# A Nanobody Against a DUF4397 Domain-Containing Protein

The target is a DUF4397 domain-containing protein from Flavobacteriaceae.

Target sequence: MKTKIMNKFINGFLIAASALALLSCDNNNIDPFGSAKLKVVNAAPNSGSQRFALANIPYISDLDFLDSSVSYLTVSSGNDLIAQYRDENDNDKYAEAKFNLDDDQNYTVYLTGESRDEAAVRLYQDNLSAPASGKAKIKFIHLSGGAPSSLTFSDDKGTVLTSNLERYNQSGYTEINAGSLTIQVNGAGQSQILATLESEEFTAGKIYTVYLIGSTSSTLSIHTITHN

Starting nanobody sequence: QVQLVQSGGGLVQAGGSLRLSCAASVRDLKIDFGGWYRQAPGKQRELVADIDKDDKTNYADSGKGRFTISRDNAKNTVYLQMNRLKPEDTAVYYCHAFFDRKGSPAAWGQGTQVTVSS

The two are predicted to dock like this:
Amino acid sequence: MKTKIMNKFINGFLIAASALALLSCDNNNIDPFGSAKLKVVNAAPNSGSQRFALANIPYISDLDFLDSSVSYLTVSSGNDLIAQYRDENDNDKYAEAKFNLDDDQNYTVYLTGESRDEAAVRLYQDNLSAPASGKAKIKFIHLSGGAPSSLTFSDDKGTVLTSNLERYNQSGYTEINAGSLTIQVNGAGQSQILATLESEEFTAGKIYTVYLIGSTSSTLSIHTITHN
Amino acid sequence: QVQLVQSGGGLVQAGGSLRLSCAASVRDLKIDFGGWYRQAPGKQRELVADIDKDDKTNYADSGKGRFTISRDNAKNTVYLQMNRLKPEDTAVYYCHAFFDRKGSPAAWGQGTQVTVSS
């Protein structure tokens, strides 16, 4: 294979890095002196109860759909670490992916997809710096295969919270006043409301992720994670 | 809060046997999934064996055919029987468990030294 062909494909496939990780040999290059903080989420309908391991070390079990670790788990930092969900009923691998976790950083990992064949493991870095007094802060993640590729999240008064959020990306953080908020999602530039999170409470000083899942237009739903 | 208390281990000659025990210190939290890991100096912690709620076992290649994991639900205890020990089995052995509750973080025992002399 010629080096020129490999270089062109590498530059064009940032998203394909996840697919390449699935085809690579197992590595688990643990940093012996570092650690990261990891919150673990099962956002996969029909996945049953899941166990999670990183670099072959088990960290948490009995995660049903929409369950998450209560707090951040202290895990190894390092390169090419295999994050793995396993089905508790048969102890078979459900989904895995390789990630680099930097020392002293905070992450959340999600199991997504509505079936084992669609299942994917996705990792996002968190920023846990406190919001301004009287505020909460939120970010959004597009975890849906069935929604439009680009999204706008708004409240029910028409205030845009984030726009042009592309599939499988996360937004920046938005600070909001503490209190109840109804959040709606549309395809970018479209008026049809695709899903609604009704009257969700956002507490001052707290940090949240709001995410959209659903493999079809009829299974879309919005959910939240509290990070602190 | 919840602790796993290990017993067994020690010094043994090559070819000998040891049995490791791992018991939950709190009676009302039942072990749902149990396992044994080991760590030699300068090496990463590695799986030795695990056992699920249905007694399905899984063994790492290094101990397959020599090691047996089992559990006693009445005692809330997981065991590792190690036969035909080799010097390369020398390590600190850690048990781990998940308890029968939602979102249970892994519990770990304190570690037990196993030393196999040649």
């Amino acid at each position: 294979m010629k080096t020129k062909i490999m270089n062109k494909f590498i530059n064009g496939f940032l998203i394909a890095a996840s697919a390449l990780a699935l085809l690579s040999c197992d590595n688990n290059n643990i940093d012996p002196f570092g650690s990261a903080k990891l919150k673990v989420v099962n956002a996969a309908p029909n996945s049953g109860s899941q166990r999670f391991a990183l670099a072959n070390i088990p960290y948490i079990s009995d995660l049903d759909f929409l369950d998450s670790s209560v707090s951040y788990l202290t895990v190894s930092s390092g390169n090419d670490l295999i994050a793995q969900y396993r089905d508790e009923n048969d102890n078979d691998k459900y989904a895995e992916a390789k990630f680099n976790l930097d020392d002293d950083q905070n992450y959340t990992v999600y199991l997504t997809g509505e079936s084992r064949d669609e299942a994917a493991v996705r990792l996002y870095q968190d920023n846990l710096s406190a919001p301004a007094s009287g505020k909460a802060k939120i970010k959004f993640i597009h975890l849906s295969g069935g929604a439009p590729s680009s999204l706008t999240f708004s409240d029910d008064k028409g205030t845009v919270l984030t726009s042009n959020l592309e599939r499988y990306n996360q937004s920046g953080y938005t600070e909001i006043n503490a209190g109840s908020l109804t959040i709606q999602v549309n395809g970018a530039g479209q008026s049809q409301i695709l899903a609604t999170l009704e009257s969700e409470e956002f507490t001052a000083g707290k940090i949240y992720t709001v995410y959209l899942i659903g493999s079809t237009s009829s299974t879309l739903s919005i959910h939240t994670i509290t990070h602190n | 809060q919840v602790q796993l208390v290990q017993s067994g281990g020690g010094l043994v000659q090559a070819g000998g046997s040891l049995r490791l025990s791992c018991a939950a210190s709190v009676r009302d939290l039942k072990i749902d999934f149990g396992g044994w890991y080991r760590q030699a100096p300068g090496k990463q912690r590695e799986l030795v064996a695990d056992i699920d709620k249905d007694d399905k076992t899984n063994y790492a290649d290094s101990g397959k055919g020599r090691f047996t994991i089992s559990r006693d639900n009445a005692k809330n205890t997981v065991y590792l029987q190690m036969n035909r020990l080799k010097p390369e089995d020398t390590a600190v052995y850690y048990c781990h468990a998940f308890f029968d509750r939602k979102g249970s973080p892994a519990a770990w025992g304190q570690g037990t030294q196993v030393t196999v002399s040649s």

Every structure and every effect on binding described here is computed; nothing has been measured at the bench.

## Isoleucine in place of Phe99, proline in place of Ser104

Both residues sit in CDR3, the binder's third variable loop (numbering simply runs along each chain, not by an antibody scheme). In the starting design, our first incumbent, Phe99 only grazes the target's Ser61. Ser104 does more: its backbone hydrogen-bonds with the backbone of that same Ser61.

Tagged with both mutations, the binder is now predicted to bind the target far less readily, so the incumbent stays. The model finds no reliable placement for the mutant, leaving no new contacts to read. Proline's stiffer backbone, with less capacity for hydrogen bonding, may disturb the pairing at Ser61, but the two mutations come together and neither can be blamed alone.

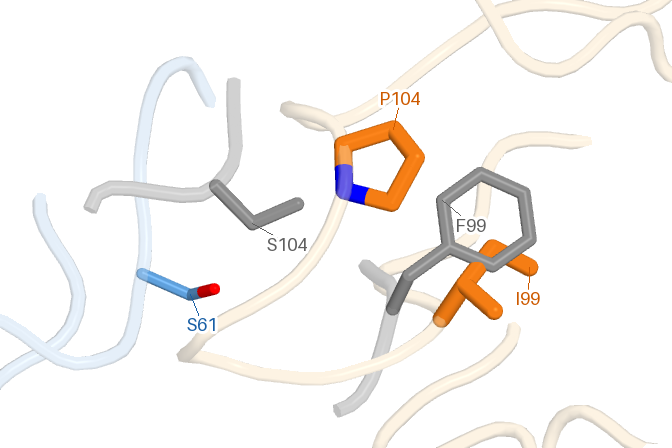
Isoleucine in place of Phe99 and proline in place of Ser104, laid onto the earlier design's pose, with old side chains in gray, new ones in orange and the target's Ser61 in blue. The close-ups each come from a single predicted structure, whose polar contacts are dashed; the text follows the consensus of the predictions, so the two can differ.

## Asparagine in place of Lys102

Lys102, also in CDR3, faces an acidic patch on the target. Its backbone hydrogen-bonds to Asp62, its side chain rests against Asp62, and its positive charge forms salt bridges with Asp64 and Asp67.

If we introduce asparagine here, what we see is looser predicted binding, and the incumbent keeps its lysine. Asn102 retains the backbone hydrogen bond to Asp62 and gains one to Asp67, but both salt bridges are gone. The likely reason is charge: asparagine is polar but neutral, a weaker partner for a cluster of aspartates.

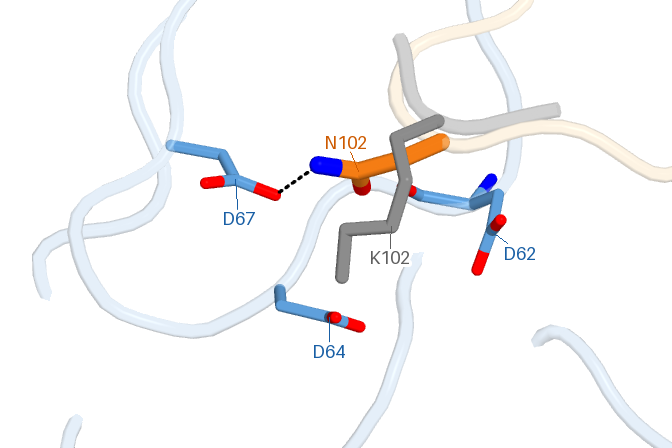
Asparagine in place of Lys102, with the target's Asp62, Asp64 and Asp67.

## Phenylalanine in place of Ser104

This mutation returns to Ser104 and its backbone pairing with the target's Ser61, now changing that position alone.

Scored with Phe104, the mutant gets a clear verdict: a large predicted loss. It is not carried forward. The new ring makes only marginal contact with Ile60, and the pairing with Ser61 disappears. So do the backbone hydrogen bonds that neighboring Gly103 makes with Ser61 and Asp62. A bulky side chain probably doesn't fit here without pushing this stretch of the loop off the target.

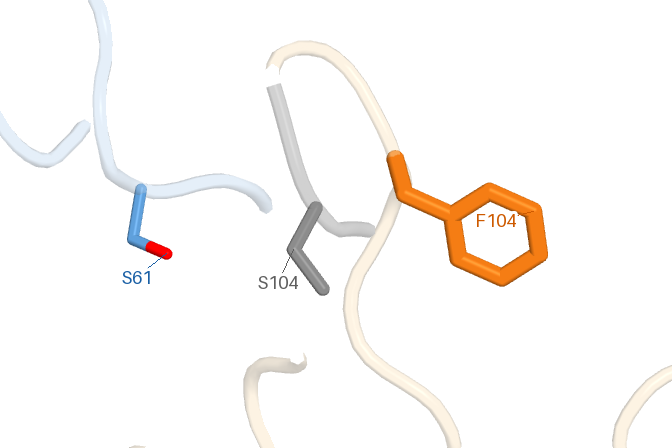
Phenylalanine in place of Ser104, with the target's Ser61.

## Leucine in place of Phe98

Phe98 is the broad greasy contact of CDR3, lying against the target's Arg51, Pro58, Tyr59, Ile60 and Ser61.

Record for the leucine mutant: a predicted loss of affinity, plain rather than drastic, and the incumbent stands. Leu98 still reaches all five target residues, but the whole pose shifts. Framework residue Tyr37 gives up its packing on Ile57 and Pro58, while Phe33 and His96 pick up contacts with Pro58. Leucine is greasy but smaller and not aromatic, so it may fill this surface less completely.

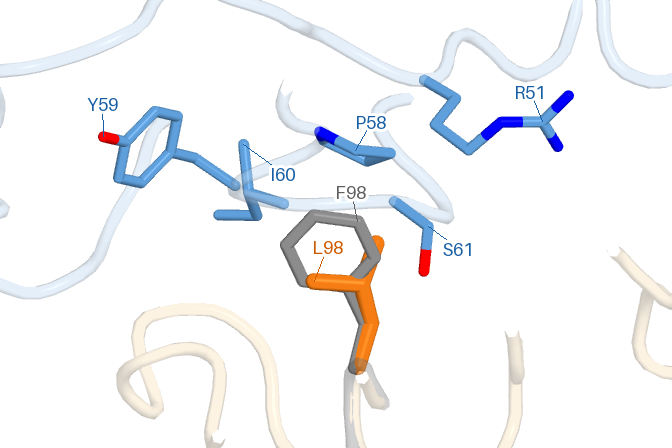
Leucine in place of Phe98, with the old binder laid onto the new pose and the target's Arg51, Pro58, Tyr59, Ile60 and Ser61.

## Tyrosine in place of Lys56, arginine in place of Phe99

Lys56 belongs to CDR2 and lies at the edge of the interface, just brushing the target's Asp90 and Asp92. Phe99 is the CDR3 residue that grazes Ser61.

Computationally, the binder carrying both mutations compares very unfavorably with the incumbent in predicted binding, and neither is kept. No trustworthy pose emerges, so the contacts can't explain the result. Tyr56 does give up a positive charge near two aspartates, but the pair offers no way to divide the blame.

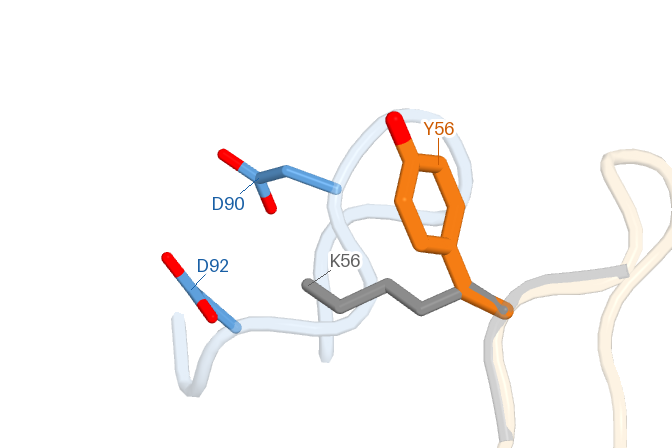
Tyrosine in place of Lys56, laid onto the earlier design's pose, with the target's Asp90 and Asp92.

## Glycine in place of Pro105

Pro105 sits late in CDR3, between Ser104 and Ala106, and touches the target's Tyr59 and Ile60 only lightly.

Tagged with Gly105, the binder is now predicted to bind far less readily; proline stays. The model can't place this mutant with confidence either. Glycine has no side chain and a much freer backbone, so the loop may no longer be held in a shape that suits the target.

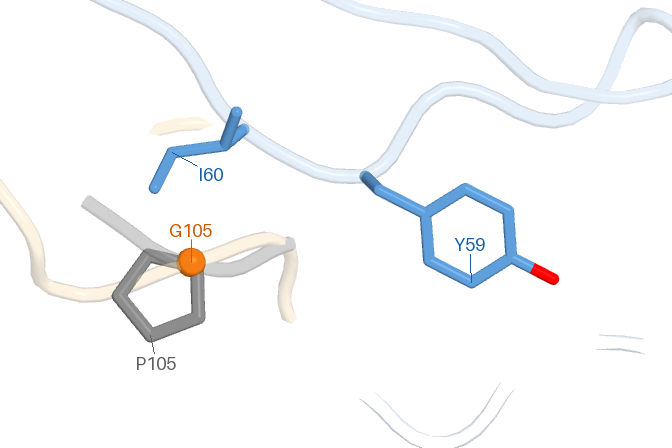
Glycine in place of Pro105, with the target's Tyr59 and Ile60.

## Lysine in place of Gly103

Gly103 has no side chain to offer, but its backbone hydrogen-bonds with the backbones of the target's Ser61 and Asp62.

If we introduce lysine here, what we see is much tighter predicted binding, and this mutant becomes the incumbent. The backbone hydrogen bonds remain, and the new side chain lies against Leu63 and Asp67. Lysine probably suits the spot because its long chain can cover a greasy neighbor while its charge sits well near an aspartate.

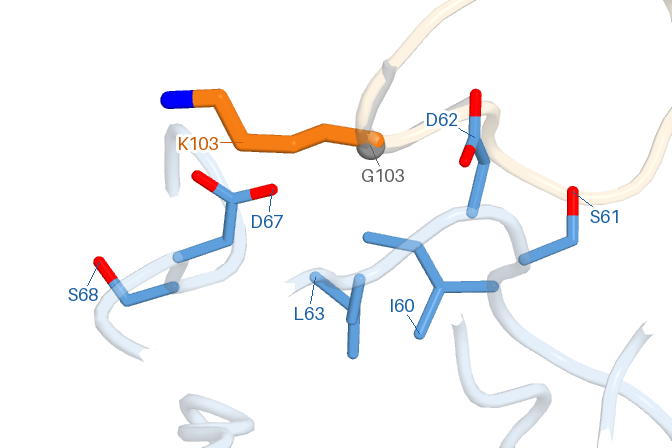
Lysine in place of Gly103, with the target's Ile60, Ser61, Asp62, Leu63, Asp67 and Ser68.

## Tyrosine in place of Phe98, glutamine in place of Ala106

From here, every mutant also carries Lys103. Phe98 still covers its five target residues. Ala106, near the end of CDR3, packs on the target's Tyr59 and pairs with it backbone to backbone.

Scored together, these mutations earn a verdict of large predicted loss, and both are dropped. The pose shifts. Tyr98 keeps Arg51, Pro58 and Ser61 but loses Tyr59 and Ile60; Gln106 reaches the backbone of Tyr59 only through its side chain. Lys102 also loses its backbone hydrogen bond to Asp62 and its salt bridge with Asp64. Adding polar groups to a greasy contact area is a plausible cause, though the mutations can't be separated.

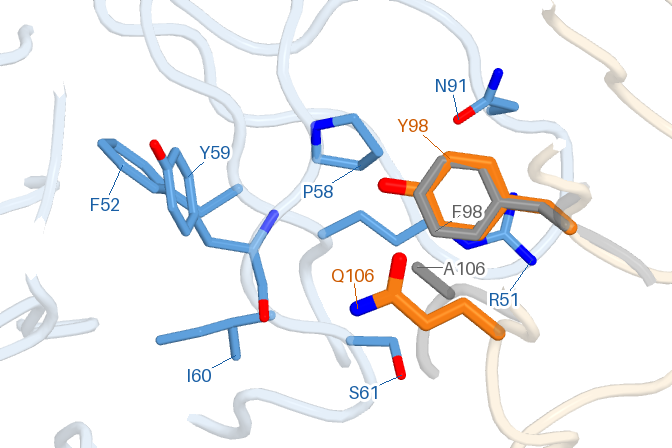
Tyrosine in place of Phe98 and glutamine in place of Ala106, with the old binder laid onto the new pose and the target's Arg51, Phe52, Pro58, Tyr59, Ile60, Ser61 and Asn91.

## Isoleucine in place of Pro105

Pro105 again, with its light touch on Tyr59 and Ile60, but now beside Lys103.

Record for this mutant: a large predicted loss of affinity, so proline remains in the incumbent. There is no dependable pose, and therefore no contact that explains the drop. Isoleucine is greasy enough for this neighborhood, so the side chain's character alone doesn't account for it.

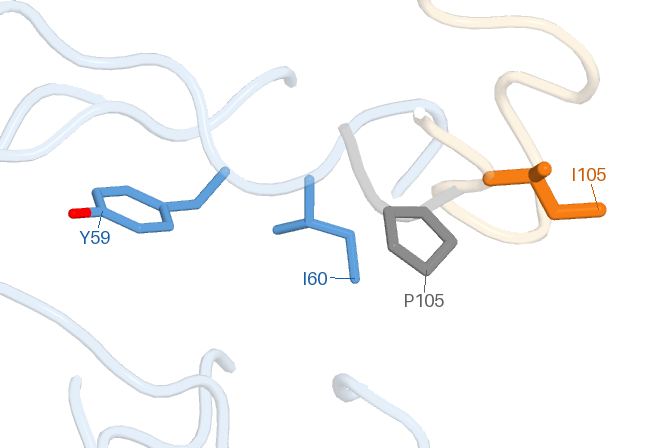
Isoleucine in place of Pro105, laid onto the earlier design's pose, with the target's Tyr59 and Ile60.

## Glycine in place of Phe98, threonine in place of Ser104

One mutation strips the side chain from Phe98, the loop's widest contact. The other adds a small branch at Ser104, whose backbone hydrogen-bonds with Ser61.

Computationally, the binder carrying both compares very poorly with the incumbent in predicted binding, and neither goes forward. The mutant has no confident placement. Losing the whole aromatic side chain at 98 is the likelier cause, but threonine's share remains unknown.

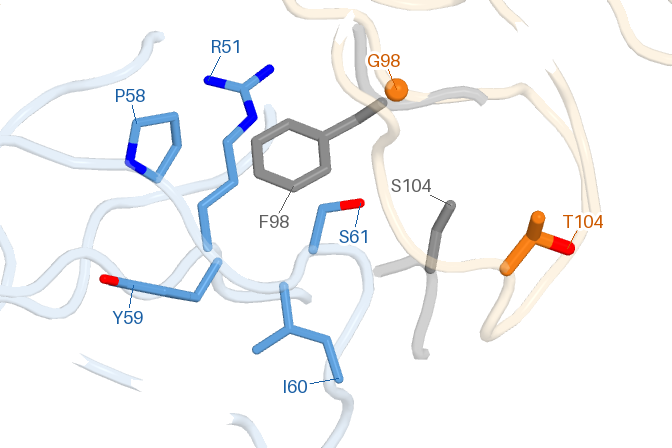
Glycine in place of Phe98 and threonine in place of Ser104, laid onto the earlier design's pose, with the target's Arg51, Pro58, Tyr59, Ile60 and Ser61.

## Tryptophan in place of Ala106

Here Ala106 changes alone. In the incumbent it packs on Tyr59 and shares a backbone hydrogen bond with it.

Tagged with Trp106, the binder is now predicted to bind the target far less readily, and alanine stays. The model settles on no reliable pose. Size is the probable problem: alanine is small and sits close to the target, where tryptophan's large rings may not fit.

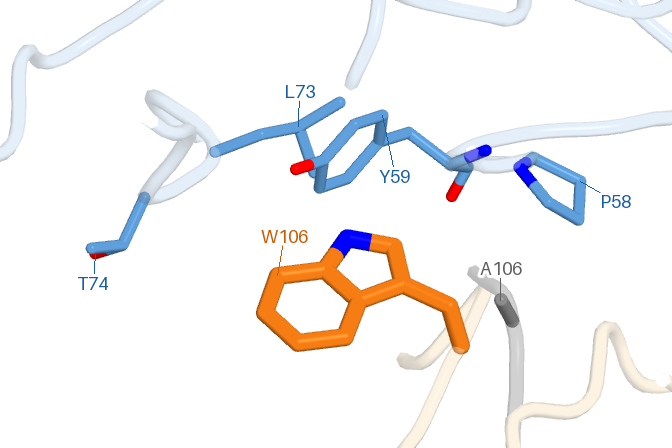
Tryptophan in place of Ala106, with the target's Pro58, Tyr59, Leu73 and Thr74.

## Arginine in place of Lys56, tyrosine in place of Lys102

Lys56 barely reaches the target's Asp90. Lys102 holds its backbone hydrogen bond to Asp62 and its salt bridges with Asp64 and Asp67.

If we introduce this pair, what we see is looser predicted binding, and the incumbent is unchanged. Arg56 gains real contacts, with the backbone of Asn89 and with Asp90 and Asn91. Tyr102 keeps the backbone hydrogen bond and touches Asp67, but forms no salt bridge. The missing charge at 102 may outweigh the gains at 56, though the pair leaves that unproven.

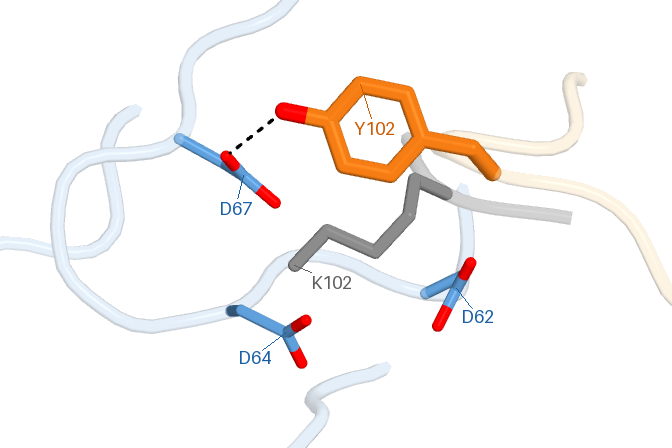
Tyrosine in place of Lys102, with the target's Asp62, Asp64 and Asp67.

## Lysine in place of Asp32, isoleucine in place of Pro105

Asp32, in CDR1, sits near the target's Glu88, negative facing negative. Pro105 makes its usual light contact with Tyr59 and Ile60.

Scored as a pair, the mutations get a verdict of predicted gain, and both enter the incumbent. Lys32 forms a salt bridge with Glu88, Ile105 packs on Ile60, and Lys103 adds a hydrogen bond to the backbone of Ser68. Swapping a repulsion for an attraction is the likeliest reason. Ile105 fares badly without Lys32, so Lys32 appears to make the difference, but how it would do beside Pro105 is untested.

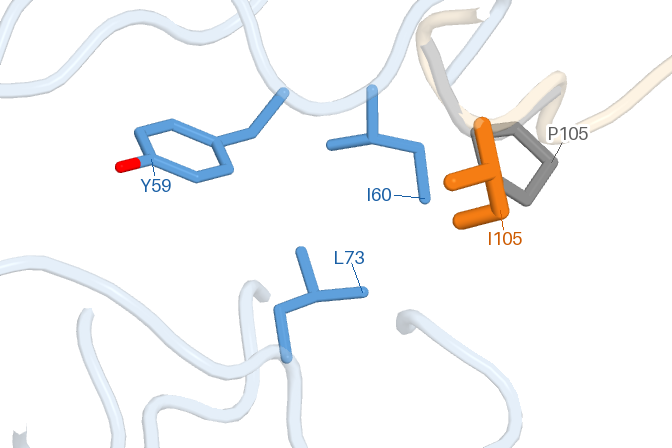
Isoleucine in place of Pro105, with the target's Tyr59, Ile60 and Leu73.

## Lysine in place of Phe33, proline in place of Ala106

Phe33, in CDR1, packs on the target's Arg51. Ala106 packs on Tyr59 and pairs with its backbone.

Record for this double mutant: a predicted loss of affinity, and neither mutation is retained. Lys33 hydrogen-bonds to Asn91 but puts its positive charge beside Arg51, an unfavorable match. Pro106 still packs on Tyr59 but loses the backbone hydrogen bond. Either change could contribute.

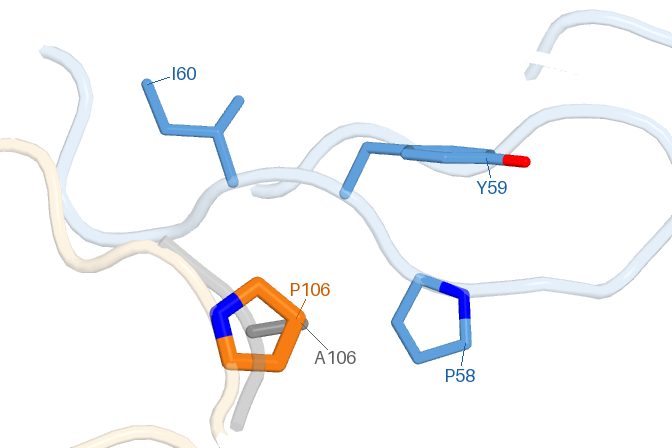
Proline in place of Ala106, with the target's Pro58, Tyr59 and Ile60.

## Tyrosine in place of Ser104

Ser104 still pairs through its backbone with the target's Ser61.

Computationally, the binder carrying Tyr104 compares very unfavorably with the incumbent in predicted binding, and serine stays. Tyr104 actually packs on Ile60, Ser61 and Leu63. But the backbone pairing at 104 is gone, along with Lys103's pairing to Ser61, Lys102's backbone hydrogen bond to Asp62 and its salt bridge with Asp67. The new packing probably doesn't repay those losses.

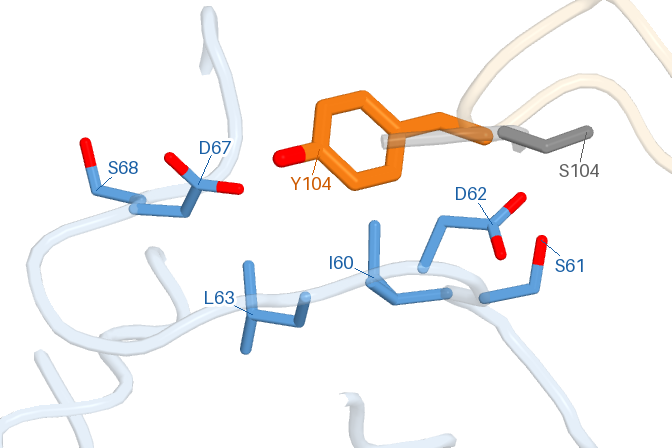
Tyrosine in place of Ser104, with the target's Ile60, Ser61, Asp62, Leu63, Asp67 and Ser68.

## The final design

The best design of the run carries three mutations: lysine in place of Asp32, lysine in place of Gly103 and isoleucine in place of Pro105. Its predicted binding is far better than the starting design's.

Final nanobody sequence: QVQLVQSGGGLVQAGGSLRLSCAASVRDLKIKFGGWYRQAPGKQRELVADIDKDDKTNYADSGKGRFTISRDNAKNTVYLQMNRLKPEDTAVYYCHAFFDRKKSIAAWGQGTQVTVSS

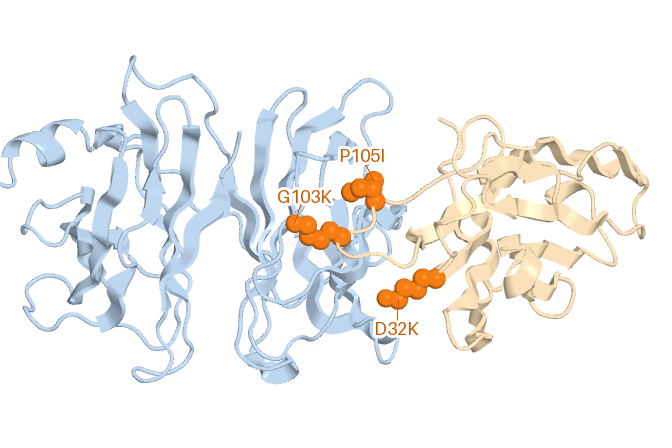
The whole final complex, with the target in pale blue, the binder in pale orange and the side chains that differ from the start as orange spheres.

## What this target wants from a binder

The predictions favor a CDR3 that lies along the target's Tyr59 to Asp62 stretch and keeps its backbone hydrogen bonds there. Position 104 should stay small: phenylalanine and tyrosine, each tried alone, break that pairing. Position 106 also favors alanine. Tryptophan alone does badly, while glutamine and proline fail only in company.

Position 98 wants a large, greasy aromatic. Leucine alone is worse, and the tyrosine and glycine mutants, though paired with other changes, point the same way. Phe33 looks worth keeping beside Arg51, on the thinner evidence of one double mutant.

Positive charge belongs opposite the target's acids. Lys102 answers Asp64 and Asp67, and neutral replacements do worse, though tyrosine was tried only in a pair. Lys103 is the clearest single gain, and Lys32 very likely helps by meeting Glu88. Avoid an acid at 32, and be wary of a positive charge near Arg51.

Position 105 depends on its surroundings: glycine fails, and isoleucine succeeds only alongside Lys32. Positions 56 and 99 remain open, since neither was ever changed alone.